The surface we are looking at belongs to TusB, a sulfurtransferase complex subunit from Marinobacter. Our nanobody covered a patch of its strands, where exposed backbone and hydrophobic side chains lie among acidic residues from nearby helices and loops.

Here is the target: MTSLHTLHILNKTPGHPRSAACMEALRPGDALLLTENAVLALATSGCRGINIPVYALMPDVKARGLEQNAGEAALVSYPDMVDLTARAQHIISW

And here is the starting nanobody: QVQLQESGGGLVQAGGSLRLSCTASGRTGNLLGMGWFRQAPGKEREFVATVRYLPRGTDYADSVKGRFTISRDNAKNTVYLQMNSLKPEDTAVYYCAAITYASYGDEEKYKYWGQGTQVTVSS

Here is the predicted structure of the unmutated complex.
């Protein structure tokens, strides 16, 4: 049974207008996947208070030295990301 | 935060079977897997088995392959360890653990841990 309505994939820095739009669009039943420069949100308060699952692409986190900043976020591999996209009913790329 | 509660431990004769259960509660949506570690008195804790959620799969320590089976009940946030053909060497405290990092055999990457349940296998 799929439990994932919308997977939001974000690749913009925390200060980018698309990042703000993404955060505003999150709804219960969705998940957030941080990729590329969006993983910088782990080093800020930008991920605090998010009540849906938050994932971050592990290669991007490692490349930026942010592994210790993950907090409650799940650090996923590329195969994990493929599985997430396959399970989601809808995908929004920001 | 995720809380883990083990159950099902006890005393069993060599060759017997036990089934361990671990239930996760709290903010479980970020978990990538759950598994079992064990620690015999005076020894380092060692990996036993894990179930991966993404992509789905299982991993076992060589010492338990063919005898132990790990499974998941998604509806109950519960993982089971079926332990068959038990040996005195399997005597240990068994700990349930949950991971949010895609490195499932690596004990140091498991973030959440249960209190442990004792399994004693008599000869």
């Amino acid at each position: 049974m799929t439990s994932l309505h919308t997977l939001h994939i974000l690749n913009k820095t925390p200060g980018h207008p698309r990042s703000a739009a993404c955060m505003e669009a999150l709804r219960p039943g969705d998940a957030l996947l941080l990729t590329e420069n969006a993983v910088l949100a782990l080093a800020t308060s930008g991920c605090r208070g998010i009540n849906i699952p938050v994932y971050a692409l592990m290669p991007d986190v490692k490349a930026r030295g942010l592994e210790q900043n993950a907090g409650e976020a799940a650090l996923v591999s590329y195969p994990d990301m493929v599985d997430l996209t396959a399970r989601a009913q809808h995908i929004i790329s920001w | 935060q995720v809380q883990l509660q083990e159950s099902g431990g006890g005393l069993v004769q060599a060759g017997g079977s036990l089934r361990l259960s671990c239930t996760a509660s709290g903010r479980t949506g970020n978990l990538l897997g759950m598994g079992w570690f064990r620690q015999a008195p005076g020894k380092e804790r060692e990996f036993v088995a894990t179930v991966r959620y993404l992509p789905r799969g299982t991993d076992y320590a060589d010492s338990v392959k063919g005898r132990f089976t790990i499974s998941r009940d998604n509806a109950k946030n519960t993982v089971y360890l079926q332990m068959n053909s038990l040996k005195p060497e399997d005597t240990a405290v068994y700990y349930c653990a949950a991971i949010t990092y895609a490195s499932y055999g690596d004990e140091e990457k498991y973030k959440y841990w249960g209190q442990g349940t004792q399994v004693t296998v008599s000869s």

Every structure and outcome was computed, with nothing measured at the bench. Numbering runs sequentially along each chain, without an antibody scheme, and mutations always belong to the binder.

We began with L54F, in CDR2, where leucine lay against the target's Asp80, Asp83, Leu84 and Arg87. For binding TusB, the prediction was unfavorable. No reliable pose emerged, and the ring may have been too bulky beside that helix.

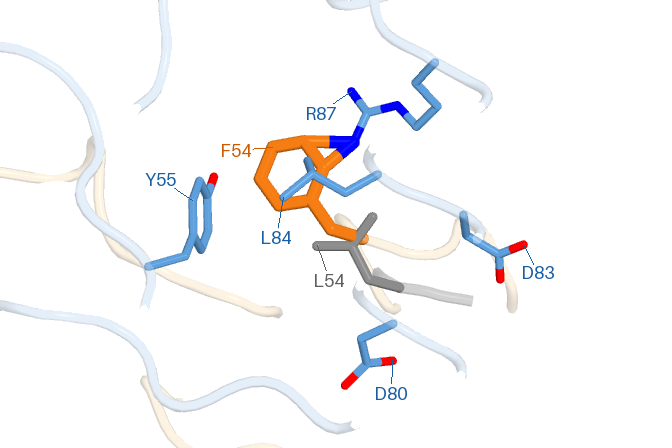
L54F is shown with the old side chain gray, the new one orange, and target residues including Asp80, Leu84 and Arg87 blue. Each close-up shows one of several predicted models, with close polar atoms joined by dashes; the discussion ignores those that don't recur across predictions.

Next came N30L, in CDR1, where asparagine hydrogen-bonded to the target backbone at Val54 and Glu72. Predicted affinity stood far below that of the starting design. The binder could not be placed with confidence, plausibly because leucine's side chain cannot make those bonds.

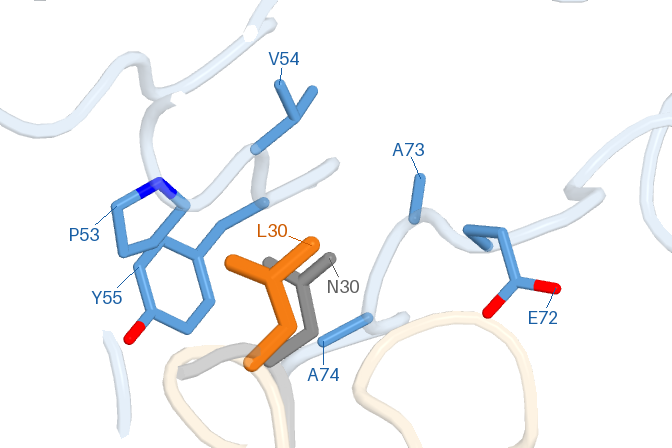
N30L is laid onto the earlier pose, near target Val54 and Glu72.

In G29L+Y101R, the glycine's backbone had bonded to target Tyr55, while the CDR3 tyrosine had touched target Met58 and Leu75 and hydrogen-bonded to Glu67. Edited this way, the binder was expected to bind much less strongly. Its pose was uncertain, and neither mutation could be blamed alone.

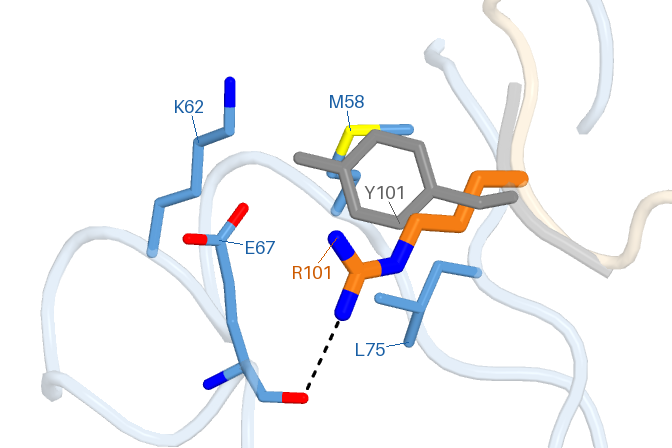
Y101R appears with target Met58, Lys62, Glu67 and Leu75.

K111L replaced a CDR3 lysine that bonded to the backbone of target Gly71. With it, predicted affinity fell sharply. No dependable complex formed, perhaps because leucine has no amine to offer a backbone carbonyl.

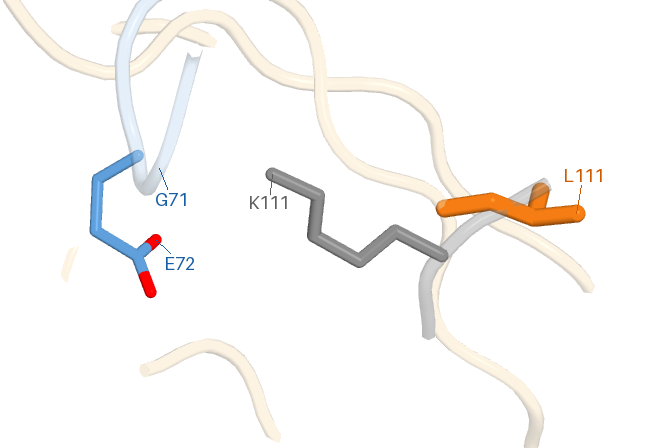
K111L is overlaid on the earlier pose beside target Gly71 and Glu72.

T100I changed a CDR3 threonine that rested on target Ala74 and paired backbone to backbone with Leu75. It badly hurt computed binding and left the placement unresolved. Isoleucine keeps the same backbone, so the added bulk or missing hydroxyl was the likelier cause.

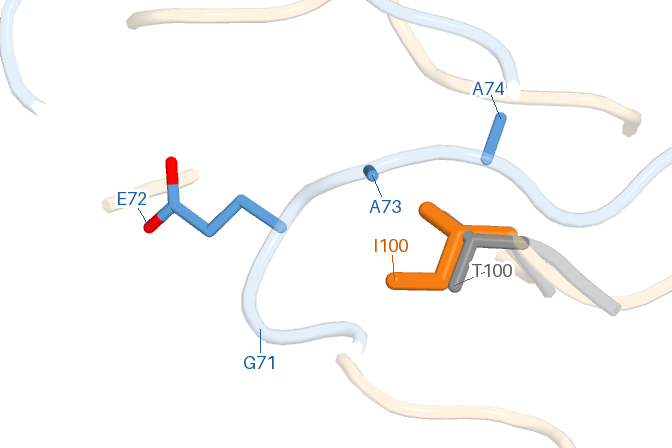
T100I is shown against target Gly71 through Ala74.

N30K returned to the asparagine bridging the target backbone at Val54 and Glu72. The prediction was strongly unfavorable, with no trustworthy pose. Lysine can donate hydrogen bonds, but probably cannot reproduce the geometry of a short amide.

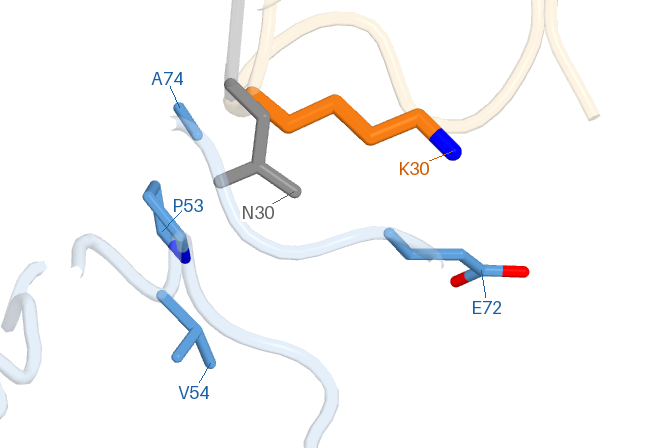
N30K appears among target Pro53, Val54, Glu72 and Ala74.

Y112R replaced a CDR3 tyrosine hydrogen-bonded to target Glu72. Modelled affinity ended far below that of the best design so far, still the original. Arginine might seem a natural partner for glutamate, and without a settled pose the contacts could not explain the loss.

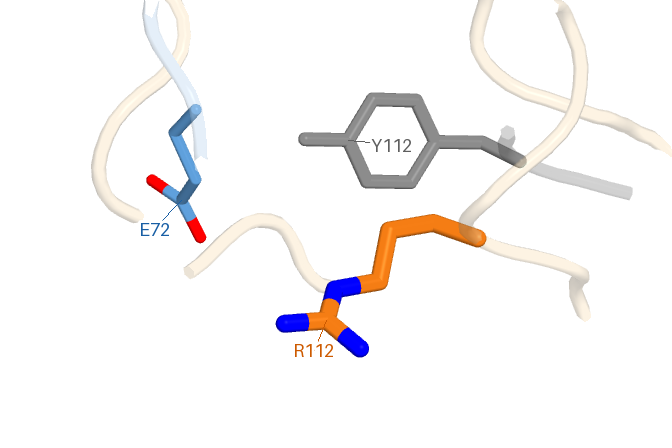
Y112R is drawn beside target Glu72.

Y101S changed only the tyrosine that met target Met58, Glu67 and Leu75. This binder was predicted to bind less strongly. Its position was uncertain, though serine was plausibly too short to reach the glutamate.

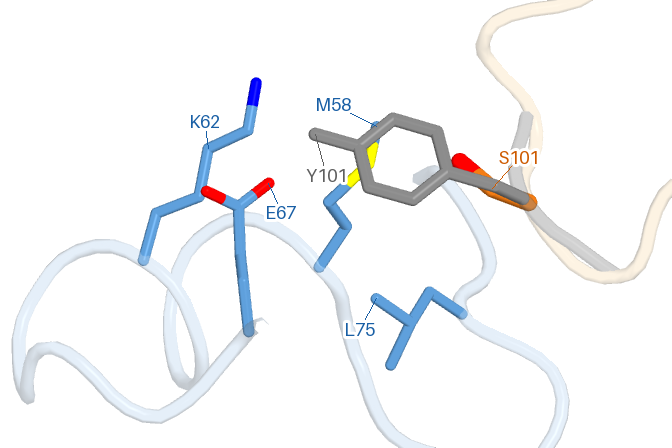
Y101S appears with target Met58, Glu67 and Leu75.

L32I altered a CDR1 leucine nestled against target Tyr55, Ala74 and Val76. Predicted affinity rose greatly, and the mutation was carried forward. Isoleucine only grazed those residues and target Leu75. Meanwhile, binder Asn30 gained contact with target Glu72, and binder Leu54 traded target Arg87 for Tyr55. Hydrogen bonds to target Ile52 and Tyr55 disappeared. Branching closer to the backbone may have let the loops settle differently, although the contacts hardly explain so large a gain.

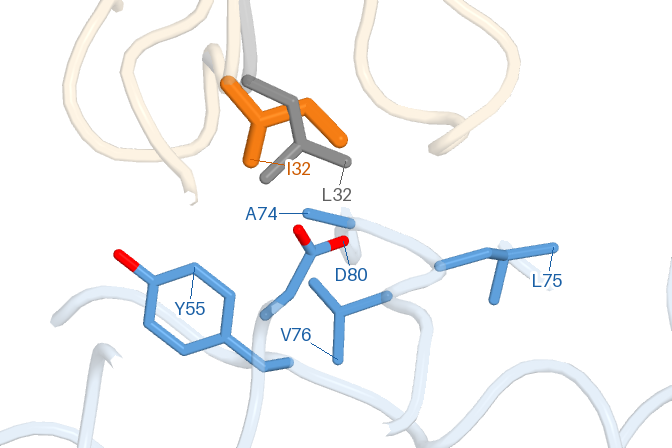
L32I is shown with target Tyr55, Ala74, Leu75 and Val76.

On that background came R27Y+G29V, in CDR1. The arginine had bonded to the backbone of target Ile50, and the glycine had brushed target Pro53 and Tyr55. The pair hurt predicted binding severely. Yet tyrosine kept the bond and leaned on target Glu72, while valine met Pro53. Losing a positive charge near an acidic surface might have mattered, but the contacts gave no clear answer.

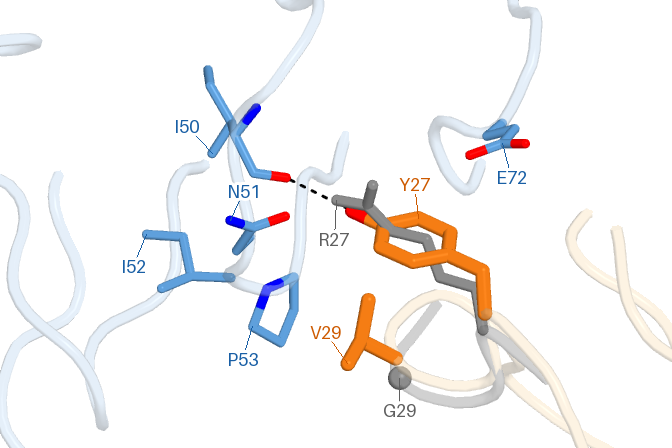
R27Y+G29V appears near target Ile50, Pro53 and Glu72.

T100Q+Y101D changed two neighbors: the threonine at target Ala74 and Leu75, and the tyrosine at target Met58, Glu67 and Leu75. The computed result was very unfavorable, and no convincing pose remained. Aspartate may have repelled target Glu67, though glutamine could also have fitted poorly.

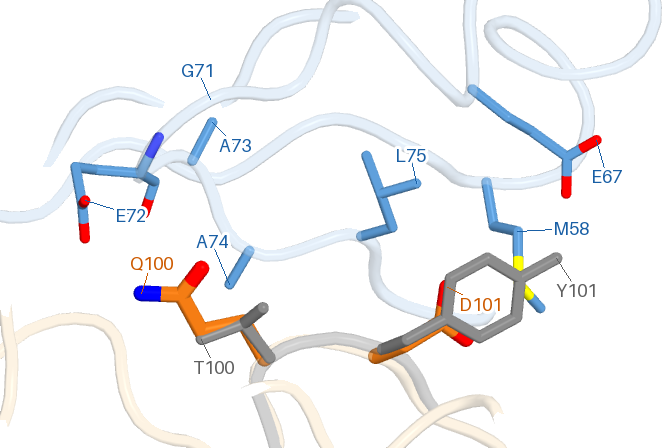
T100Q+Y101D is laid onto the earlier pose by target Glu67, Ala74 and Leu75.

N30E replaced the asparagine that now touched target Pro53 and Glu72 besides making its two bonds to the backbone. Predicted affinity stood far below that of the best design so far. The pose was again unreliable. Glutamate cannot donate hydrogen bonds to carbonyls, and like leucine and lysine it lacks the compact amide this site seemed to need.

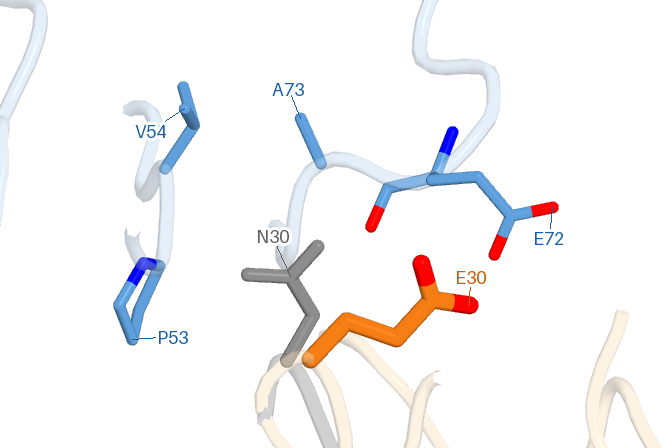
N30E is overlaid on the earlier pose near target Pro53, Val54 and Glu72.

P55A changed a CDR2 proline that by now rested on target Asp83. So edited, the binder was expected to bind more strongly, and the alanine was kept. It sat against target Pro79 and Asp80, with a backbone hydrogen bond to the latter. Binder Tyr104 also bonded to that aspartate, and binder Ile32 and Ala102 gained contact with target Val76 and Ser77, respectively, while some packing on target Glu72 and Asp83 was lost. Replacing proline frees a backbone NH, which probably suited the nearby carboxylate.

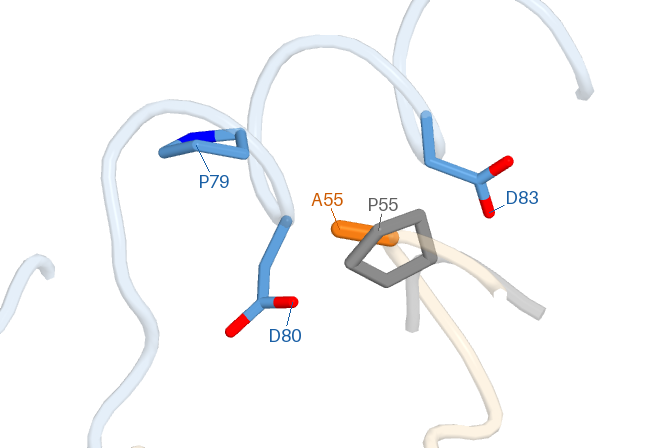
P55A is drawn with target Pro79, Asp80 and Asp83.

In G29L+Y101N, the glycine had been skimming target Pro53 and Tyr55, and the tyrosine engaging target Met58, Glu67 and Leu75. Predicted affinity rose, and both mutations were retained. Leucine lay against target Ile52 and Pro53. Asparagine gave up the ring's packing but kept the hydrogen bond to target Glu67, which also gained a salt bridge from binder Lys109. Either mutation could have driven the gain. The same leucine had appeared in G29L+Y101R, which casts suspicion on that arginine, although the background differed.

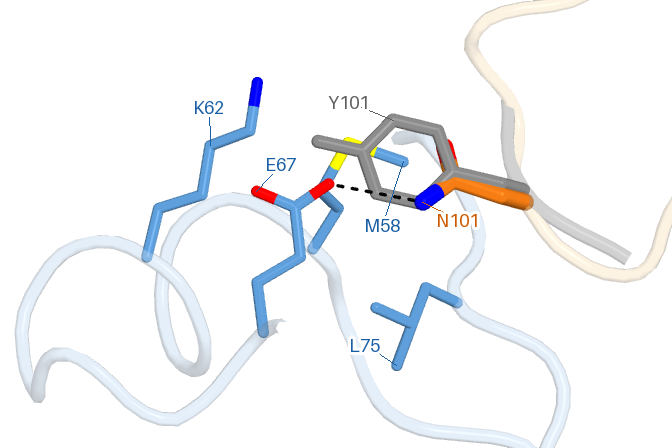
Y101N appears with target Met58, Lys62, Glu67 and Leu75.

Y104S+K109Y altered the CDR3 tyrosine bonded to target Asp80 and the lysine paired with target Glu67. It greatly hurt modelled binding. Neither new residue held a lasting contact. Binder Asn101 also lost its bond to target Glu67 while gaining contact with Leu75, and binder Leu54 left target Val76. Leaving two acidic side chains with fewer partners was the likely cost.

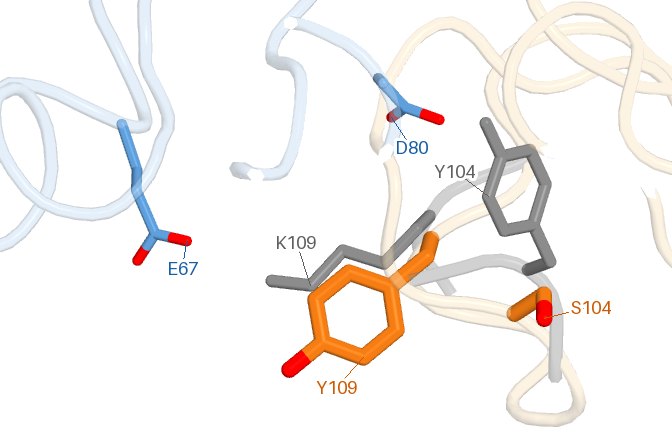
Y104S+K109Y is shown with target Glu67 and Asp80.

I32F+Y104A replaced the isoleucine lying on target Tyr55 and Val76, along with the tyrosine bonded to target Asp80. This binder was predicted to bind far more weakly and found no clear pose. Crowding by phenylalanine, the missing hydroxyl, or both could have been responsible.

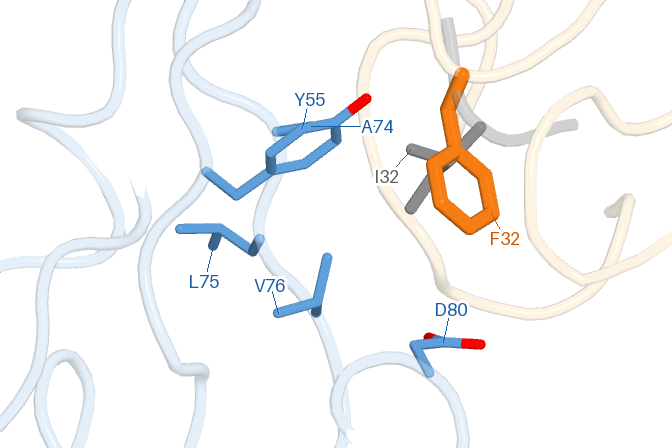
I32F appears among target Tyr55, Ala74 and Val76.

A102G changed a CDR3 alanine that paired with the backbone of target Leu75 and touched Val76 and Ser77. Computed affinity fell. Glycine kept the backbone bond but lost the packing, and binder Ile32 slipped off target Val76. That single methyl group apparently helped fill the interface and may have steadied the loop.

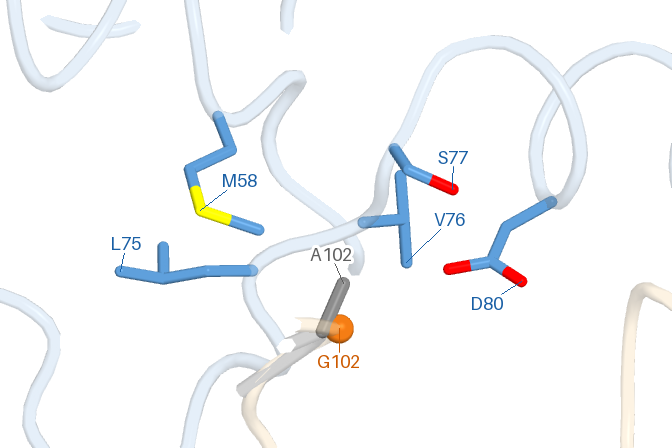
A102G is drawn with target Leu75, Val76 and Ser77.

The best design overall therefore carried G29L+L32I+P55A+Y101N. It had a confidently modelled interface and was predicted to bind far better than the start.

Here is its sequence: QVQLQESGGGLVQAGGSLRLSCTASGRTLNLIGMGWFRQAPGKEREFVATVRYLARGTDYADSVKGRFTISRDNAKNTVYLQMNSLKPEDTAVYYCAAITNASYGDEEKYKYWGQGTQVTVSS

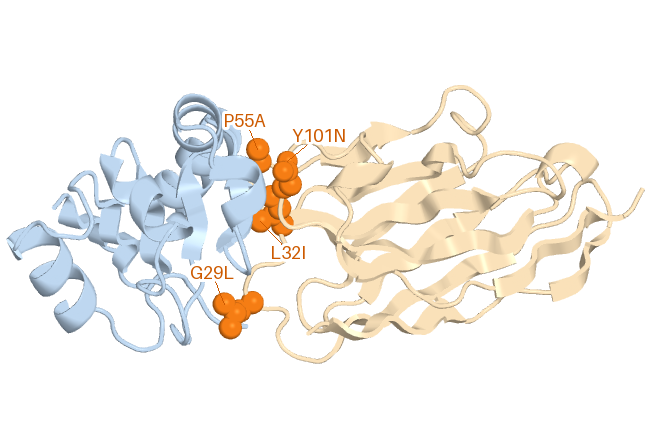
The whole final complex shows the target in pale blue and the binder in pale orange, with the mutated side chains as orange spheres.

So what does this target want? At the center, the predictions favored binder Thr100 and Ala102, compact residues whose backbones paired with target Leu75, and Asn30, whose amide bridged the target backbone at Val54 and Glu72. Around them they favored aliphatic side chains: binder Ile32 and Leu54 over target Tyr55 and Val76, and binder Ala55, with its free NH, beside target Asp80. Binder Leu29, over target Ile52 and Pro53, was favored together with binder Asn101.

At the edges, the preferred design supplied polar partners: binder Asn101 and Lys109 for target Glu67, binder Tyr104 for target Asp80, binder Arg27 for a salt bridge to target Glu72, and binder Lys111 for the backbone of target Gly71. Within the binder, the predictions argued against replacing Asn30, adding bulk at 54 or 100, shrinking 101 to serine or 102 to glycine, and putting leucine at 111 or arginine at 112. Less certainly, since they came only in pairs of mutations, a charge at 101 and an aromatic ring at 32 also looked worth avoiding.